The target is a HEAT repeat protein from Mangrovibacterium, possibly a single domain of it.

Target sequence: MPKFSLSFETKIMTSEEIQQLIIEWGDVRYLPDYFHRHPEEMHKLVEIVFSESHSSNWRAAWLLDKINEKDPIQVHEFIPPIIDFAYSTENGSKLRHLLKIISLHEIPREQAGKLFDYAFSVFTNPNYAIAIRVHAMQILFEISEMEYELKPELISLIENELEIHPSPGIKSRGTKLLRKLCKQTNR

Starting binder sequence, the first parent sequence: MLEKLIEKMKDYLADLAKEYNVGEEEREKALKEFIEKTPKEKQTFDAFVDFFEAYLEKKEKEQ

Computed backbone of the complex, before any changes:
């Protein structure tokens, strides 16, 4: 119904209304379009991702991931606080989405050192889900694009992990990144 | 309820399967296992997503 749909699309939602849609999985497909039309409201979604107020809040991280796929510019300003939050979250679904998002953005120079150490610890820990470790490996690569001197060490790290903790997902991304790294270092 | 949410979120579940390099057709098999193994009162969408991710990781390792 065009009239009903237009009225719904122009309404500014409160944080509580957004939270309720996420909890109920109501018209949750509406939310990416809402944030596209109201980019100034993005902080409300990010605040839900950071909140432990409800066990379903990981769904906000999925929505943020979907928004990032279509328009990463909307997410870019939140990358610094997203990086800081990733260090503390114990929610695997949040972490999977957030590391993927981080891996697709420029890393702030002042955060690169600690993020490298963190991503290193995640990538080399087989207790993390494969998808999480794959995104951590991509983050290590993105930081090596900022710091060339890290590339030989990263080559060794990926080669070692492929030998010790192989899986199709790690092998697929690891082989692709090794090819790039070897070309970049004339190896 | 659960079935309705799964249909609404089938694109999310397909994206999740893709992250593990597993075919999206595995979702229906995983759902059948989840329903058989999980008490009705614990059959929430979030619980299924956790189950499905574990299922996918196992399938990915078997490939």
């Amino acid at each position: 119904m065009p009239k009903f749909s237009l009225s719904f699309e122009t309404k500014i939602m409160t944080s509580e209304e957004i939270q309720q849609l996420i909890i109920e999985w109501g018209d949750v497909r509406y939310l990416p379009d809402y944030f596209h039309r109201h980019p100034e409201e993005m902080h409300k979604l990010v605040e839900i991702v950071f909140s432990e107020s409800h066990s379903s809040n990981w769904r906000a991280a999925w929505l943020l991931d979907k928004i990032n796929e279509k328009d990463p510019i909307q997410v870019h300003e939140f990358i610094p606080p997203i990086i800081d939050f990733a260090y503390s979250t114990e929610n695997g679904s949040k972490l999977r989405h957030l590391l993927k998002i981080i891996s697709l953005h420029e890393i702030p120079r002042e955060q690169a050192g600690k993020l490298f150490d963190y991503a290193f610890s995640v990538f080399t820990n087989p207790n993390y889900a494969i998808a999480i470790r794959v995104h951590a490996m991509q983050i290590l690569f993105e930081i090596s694009e900022m710091e060339y001197e890290l590339k030989p060490e990263l080559i060794s790290l990926i080669e070692n992990e492929l030998e010790i903790h192989p899986s199709p997902g790690i092998k697929s991304r690891g082989t692709k990144l090794l090819r790039k790294l070897c070309k970049q270092t004339n190896r | 309820m659960l079935e309705k949410l799964i249909e609404k979120m089938k694109d999310y579940l397909a994206d999740l399967a893709k992250e593990y390099n597993v075919g999206e057709e595995e979702r229906e098999k995983a759902l059948k296992e989840f329903i058989e193994k999980t008490p009705k009162e614990k059959q929430t969408f979030d619980a299924f997503v956790d189950f499905f991710e574990a299922y996918l990781e196992k399938k990915e390792k078997e490939q």

All structures and effects described here are computed by models; none has been measured in an experiment.

## Round 1: Leu5→Val

Consider Leu5→Val, which is predicted to worsen binding, so the parent sequence stays unchanged. Leu5 sits near the start of the binder's helix 1, where its greasy side chain rests against the target's Trp25. For Val5 the model settles on no reliable placement, so its new contacts cannot be read. Valine is shorter than leucine, and a likely reason for the loss is that it covers less of the tryptophan.

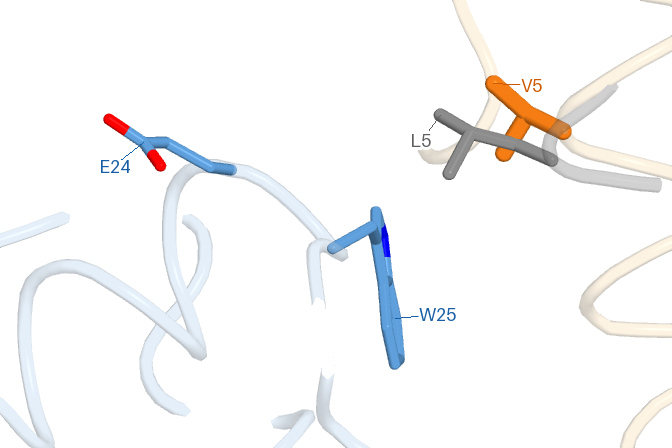
Leu5→Val beside target residues Glu24 and Trp25, with the old side chain in gray, the new one in orange and the target's residues in blue. Throughout, dashed lines are the polar contacts of just the one model drawn; the discussion ignores those that don't recur across predictions.

## Round 2: Tyr12→Ile

Predicted binding strength for the Tyr12→Ile variant seems much higher than for the parent sequence, and the mutation is carried forward. In the middle of helix 1, Tyr12 lies against the target's Trp58 and Trp62 and hydrogen-bonds to its Arg96. Ile12 gives up that hydrogen bond but touches three target tryptophans: Trp25, Trp58 and Trp62.

The neighbors adjust too. The binder's Met9 moves from Trp62 to Arg59, Asp11 now lies against Trp62, and Asp15 hydrogen-bonds to Trp62. In exchange, Leu5 loses Trp25, and the Lys8 side chain loses its hydrogen bond to the backbone of Gly26. The gain probably reflects a compact, wholly nonpolar side chain suiting a greasy, tryptophan-lined surface.

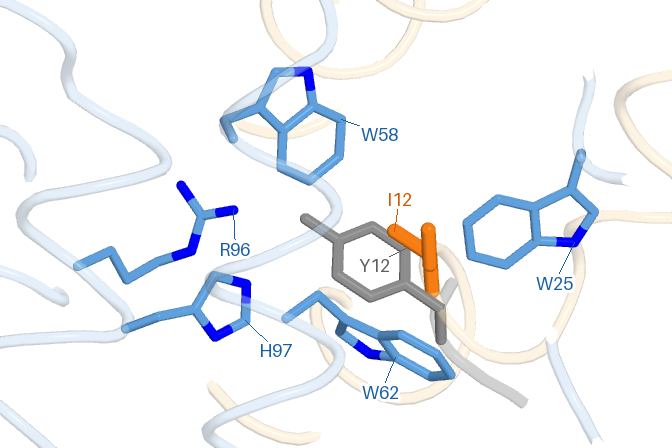
Tyr12→Ile beside target residues Trp25, Trp58, Trp62, Arg96 and His97.

## Round 3: Met9→Tyr

In terms of predicted binding, Met9→Tyr is a large step backward from the parent sequence, and it is dropped. Met9, one helical turn before Ile12, touches the target's Trp25 and Arg59. Tyr9 keeps Trp25, adds Val28, and its side chain hydrogen-bonds to the backbone of Trp25 and Gly26, but it loses Arg59.

Elsewhere, the binder's Phe45 gains Trp25, while Asp11 and Asp15 lose Trp62 and Asp46 loses its hydrogen bond to Ser56. Tyrosine is bulkier than methionine, and the new hydrogen bonds apparently do not repay the contacts lost around it.

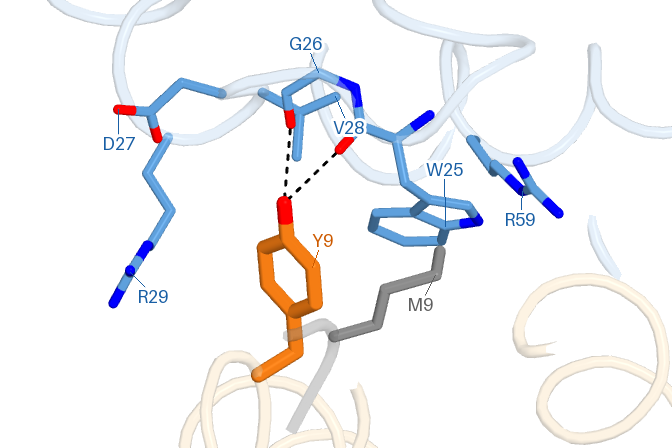
Met9→Tyr beside target residues Trp25, Gly26, Asp27, Val28, Arg29 and Arg59.

## Round 4: Lys40→Pro

Consider Lys40→Pro, which is predicted to leave binding about where it was; the parent sequence is kept. Lys40 lies in the loop before helix 3 and has no lasting contact with the target, and neither does Pro40. The near-zero effect fits a position that lies away from the interface.

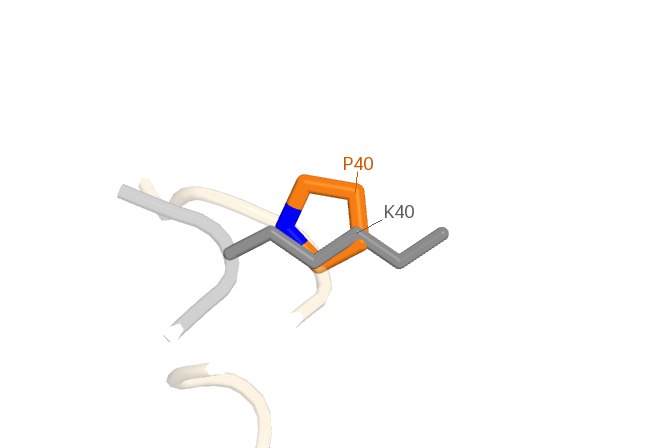
Lys40→Pro, with no target residue close enough to be drawn.

## Round 5: Phe45→Ile

Predicted binding strength for the Phe45→Ile variant seems lower than for the parent sequence, so phenylalanine stays. Phe45, on helix 3, lies against the target's Trp58. Ile45 leaves that tryptophan and makes only marginal contact with Arg59.

Other binder residues lose ground as well: the Lys8 side chain its hydrogen bond to the backbone of Trp25, Leu16 its contact with Arg96, and Asp46 its packing against Trp58. Glu19 gains Ala131. Isoleucine is greasy but smaller than phenylalanine and not aromatic, which may be why it fails to hold Trp58.

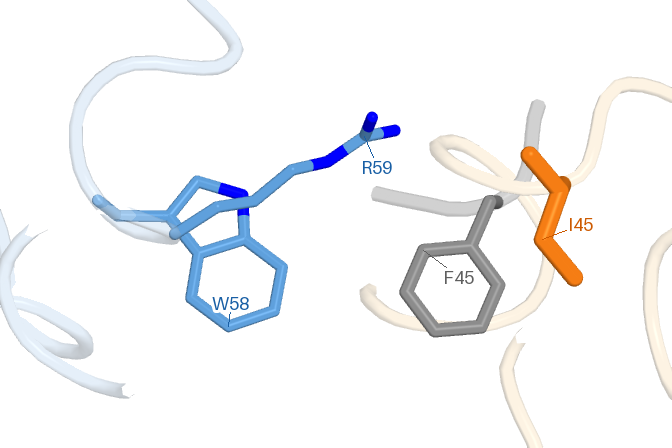
Phe45→Ile beside target residues Trp58 and Arg59.

## Round 6: Lys8→Val

In terms of predicted binding, Lys8→Val is a step backward from the parent sequence, and it is not kept. Lys8, on helix 1, hydrogen-bonds to the target's Trp25 through its own backbone, and its side chain also hydrogen-bonds to the backbone of Trp25. Val8 has neither bond and only grazes Trp25 and Gly26. Valine's side chain cannot form hydrogen bonds, which plausibly accounts for part of the loss.

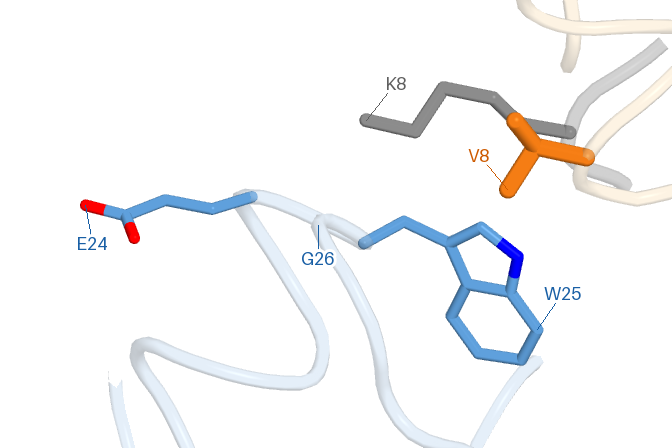
Lys8→Val beside target residues Glu24, Trp25 and Gly26.

## Round 7: Glu57→Lys

Consider Glu57→Lys, which is predicted to worsen binding greatly; the parent sequence keeps its glutamate. On helix 3, the Glu57 side chain lies along the target's Ile130 and hydrogen-bonds to that residue's backbone. The model gives no dependable placement for Lys57, so the new contacts are unknown. The mutation reverses the charge, and the likeliest reading is that lysine cannot replace the glutamate's interaction here.

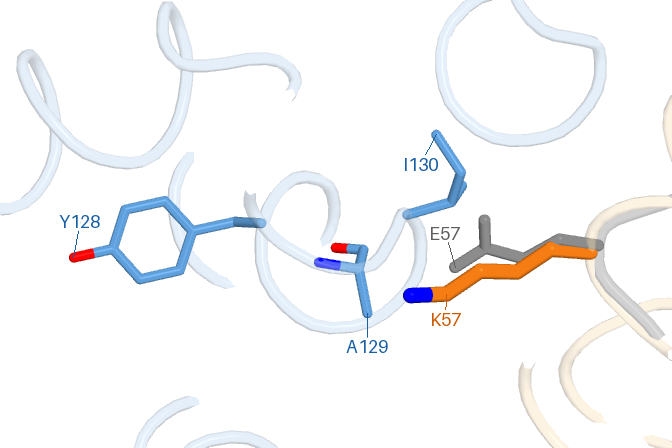
Glu57→Lys beside target residues Tyr128, Ala129 and Ile130, with the variant laid onto the earlier design's pose.

## Round 8: Glu60→Lys

Predicted binding strength for the Glu60→Lys variant seems far lower than for the parent sequence, and glutamate is retained. Glu60, near the end of helix 3, rests against the target's Pro168. Lys60 has only faint contact with Pro168 and Ile130. The weakened packing points in the right direction, but so small a change in contacts does not fully explain so large an effect.

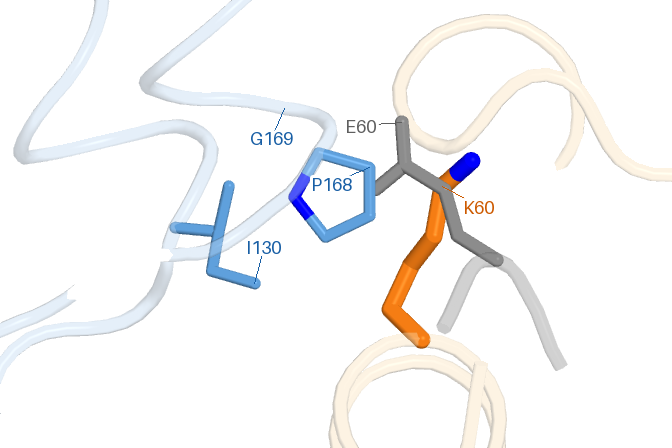
Glu60→Lys beside target residues Ile130, Pro168 and Gly169.

## Round 9: Glu19→Ile

In terms of predicted binding, Glu19→Ile is a large step backward from the parent sequence, and it is discarded. Glu19, toward the end of helix 1, lies against the target's Arg96 and hydrogen-bonds to His135. Ile19 turns instead to Ala131 and Val134.

The binder's Met9 loses Arg59, Asp11 and Asp15 lose Trp62, and Asp15 comes near the like-charged Glu69. Two contacts appear: the Tyr20 side chain hydrogen-bonds to the backbone of Ile130, and Phe45 reaches Trp25. A nonpolar side chain offers nothing to a positive arginine or a polar histidine, which probably outweighs the new greasy contacts.

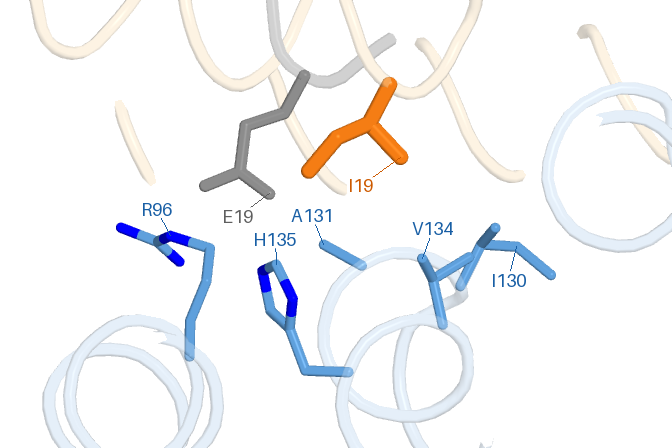
Glu19→Ile beside target residues Arg96, Ile130, Ala131, Val134 and His135.

## Round 10: Tyr20→His

Consider Tyr20→His, which is predicted to worsen binding by a wide margin; the parent sequence stands. Tyr20, next to Glu19 on helix 1, packs against the target's Ile130 and Ala131, and its side chain hydrogen-bonds to the backbone of Ala131. His20 has no trustworthy modelled position. Histidine is smaller and more polar than tyrosine, so it probably covers this greasy patch less well.

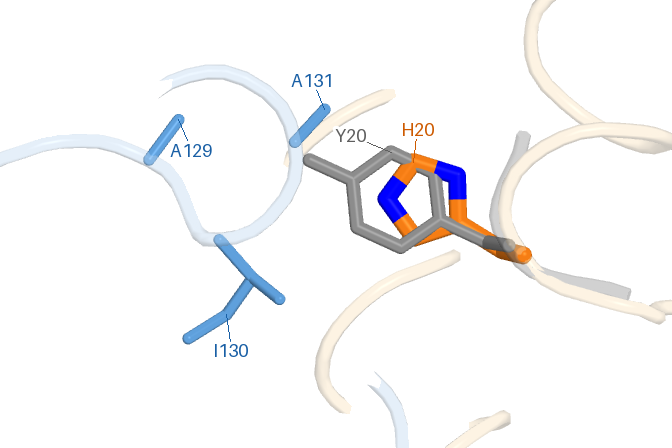
Tyr20→His beside target residues Ala129, Ile130 and Ala131, with the variant laid onto the earlier design's pose.

## Round 11: Met9→Phe

Predicted binding strength for the Met9→Phe variant seems lower than for the parent sequence, so methionine remains. Phe9 touches the same two target residues as Met9, Trp25 and Arg59. The one listed loss is elsewhere, where the binder's Asp46 no longer hydrogen-bonds to Ser56. Phenylalanine is more rigid than methionine and may fit less easily, but the contacts explain little of this result.

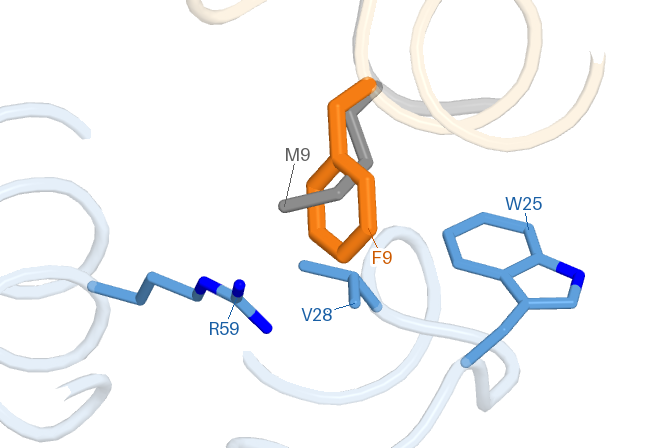
Met9→Phe beside target residues Trp25, Val28 and Arg59.

## Round 12: Asp15→Pro

In terms of predicted binding, Asp15→Pro is a large step backward from the parent sequence, and it is rejected. Asp15, in the middle of helix 1, hydrogen-bonds to the target's Trp62 and forms a salt bridge with Lys66. Pro15 cannot be placed with any certainty. Proline carries no charge to pair with Lys66 and tends to break helices, so both the contact and the helix that presents it are probably harmed.

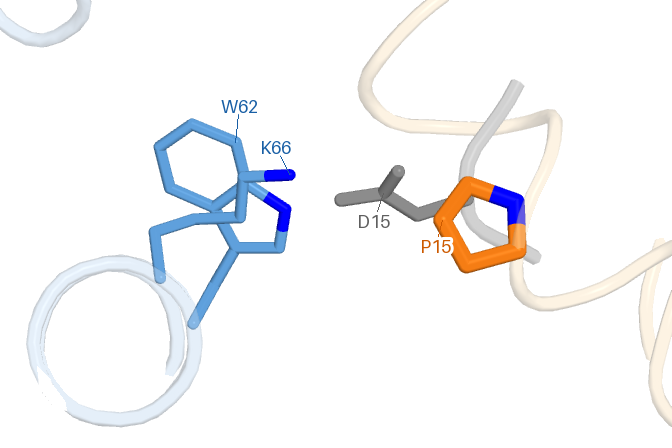
Asp15→Pro beside target residues Trp62 and Lys66.

## Round 13: Glu19→Asp

Consider Glu19→Asp, which is predicted to worsen binding greatly, leaving the parent sequence as it was. Glu19 again starts from its contact with the target's Arg96 and its hydrogen bond to His135. Asp19 holds neither, and the only gain is a hydrogen bond from the Lys8 side chain to the backbone of Glu24. Aspartate has the same charge on a shorter side chain, which suggests that length matters here as well as charge.

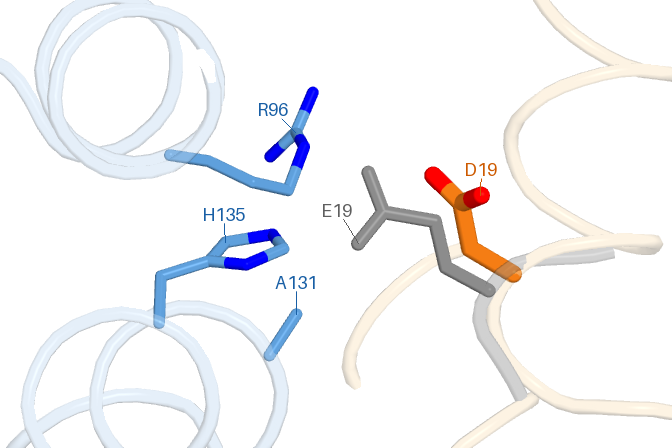
Glu19→Asp beside target residues Arg96, Ala131 and His135.

## Round 14: Ala54→Lys

Predicted binding strength for the Ala54→Lys variant seems higher than for the parent sequence, and the mutation is carried forward alongside Ile12. Position 54 is on helix 3, beside Glu53, but neither Ala54 nor Lys54 has a steady contact with the target. No other contact is seen to change, so the interface offers no explanation for the gain.

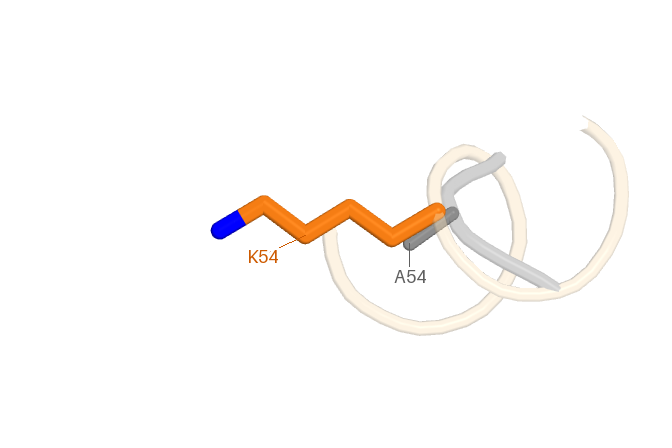
Ala54→Lys, with no target residue close enough to be drawn.

## Round 15: Asp11→Ser

In terms of predicted binding, Asp11→Ser is a step backward from the parent sequence, and aspartate is kept. Asp11, on helix 1 beside Ile12, lies against the target's Trp62. Ser11 scarcely reaches it, and the Lys8 side chain loses its hydrogen bond to the backbone of Trp25. Serine is smaller than aspartate, which probably explains the weaker contact with Trp62.

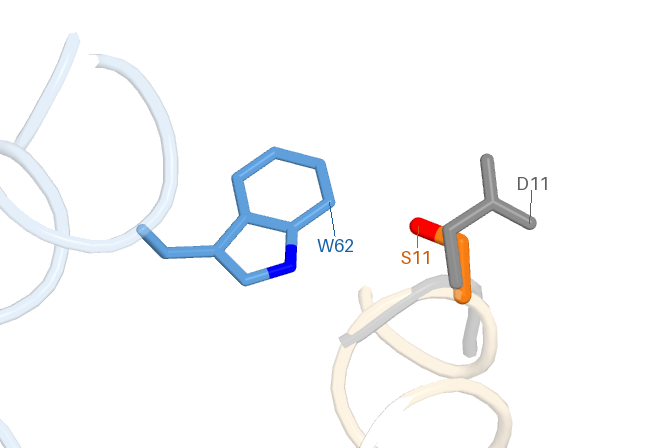
Asp11→Ser beside target residue Trp62.

## Round 16: Met9→Tyr

Consider Met9→Tyr, tried now with Lys54 in the parent sequence, which is again predicted to worsen binding greatly; methionine stays. This time the whole binder shifts in the model. Tyr9 only skims the target's Trp25 and Gly26, and contact with Arg59 is gone. The Lys8 backbone loses its hydrogen bond to Trp25, Asp11 loses Trp62, and Asp46 loses its hydrogen bond to Ser56. As before, tyrosine's bulk is a plausible cause.

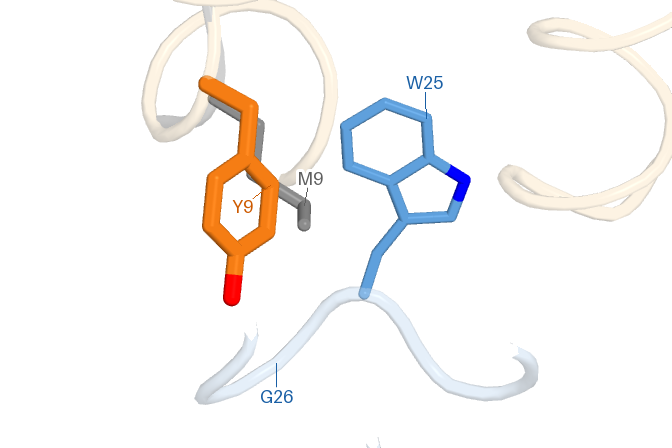
Met9→Tyr beside target residues Trp25 and Gly26, with the old binder laid onto the new pose.

## The resulting design

The best design overall carries two mutations, Tyr12→Ile and Ala54→Lys, and is predicted to bind far better than the starting one.

Final binder sequence: MLEKLIEKMKDILADLAKEYNVGEEEREKALKEFIEKTPKEKQTFDAFVDFFEKYLEKKEKEQ

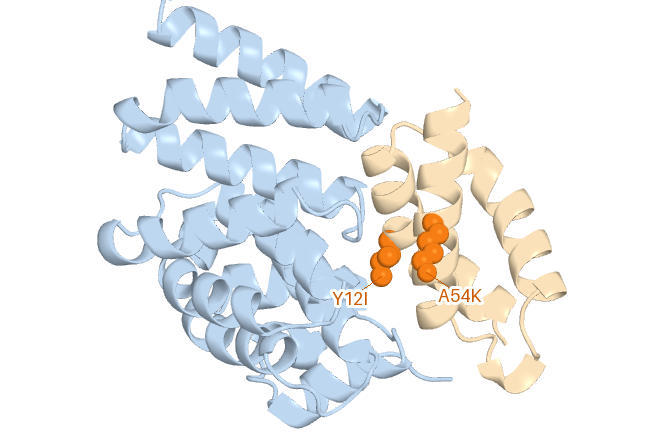
The whole final complex, with the target in pale blue, the binder in pale orange and the side chains that differ from the start, at positions 12 and 54, as orange spheres.

## What this target asks of a binder

The predictions favor a greasy center facing the target's tryptophans. Position 12 does better with isoleucine than with tyrosine, position 45 prefers aromatic phenylalanine to isoleucine, and position 9 prefers methionine to either aromatic residue tried.

Around that center, they favor side chains that can pair with polar or charged groups: Lys8 at Trp25, Asp11 and Asp15 at Trp62 and Lys66, and a full-length glutamate at position 19 for Arg96 and His135. At the far end, Tyr20 and Glu57 serve Ile130 and Ala131, while Glu60 covers Pro168.

The predictions speak against lysine at positions 57 and 60, proline at position 15, and shortening or neutralizing Glu19. Leu5 is less certain, since it was tested only before Ile12 arrived and its contact with Trp25 disappeared. Lys54 is favored for reasons the contacts do not show, and loop position 40 seems free to vary. Asp46, Val49 and Glu53 also touch the target in the final model, but no mutation tested them.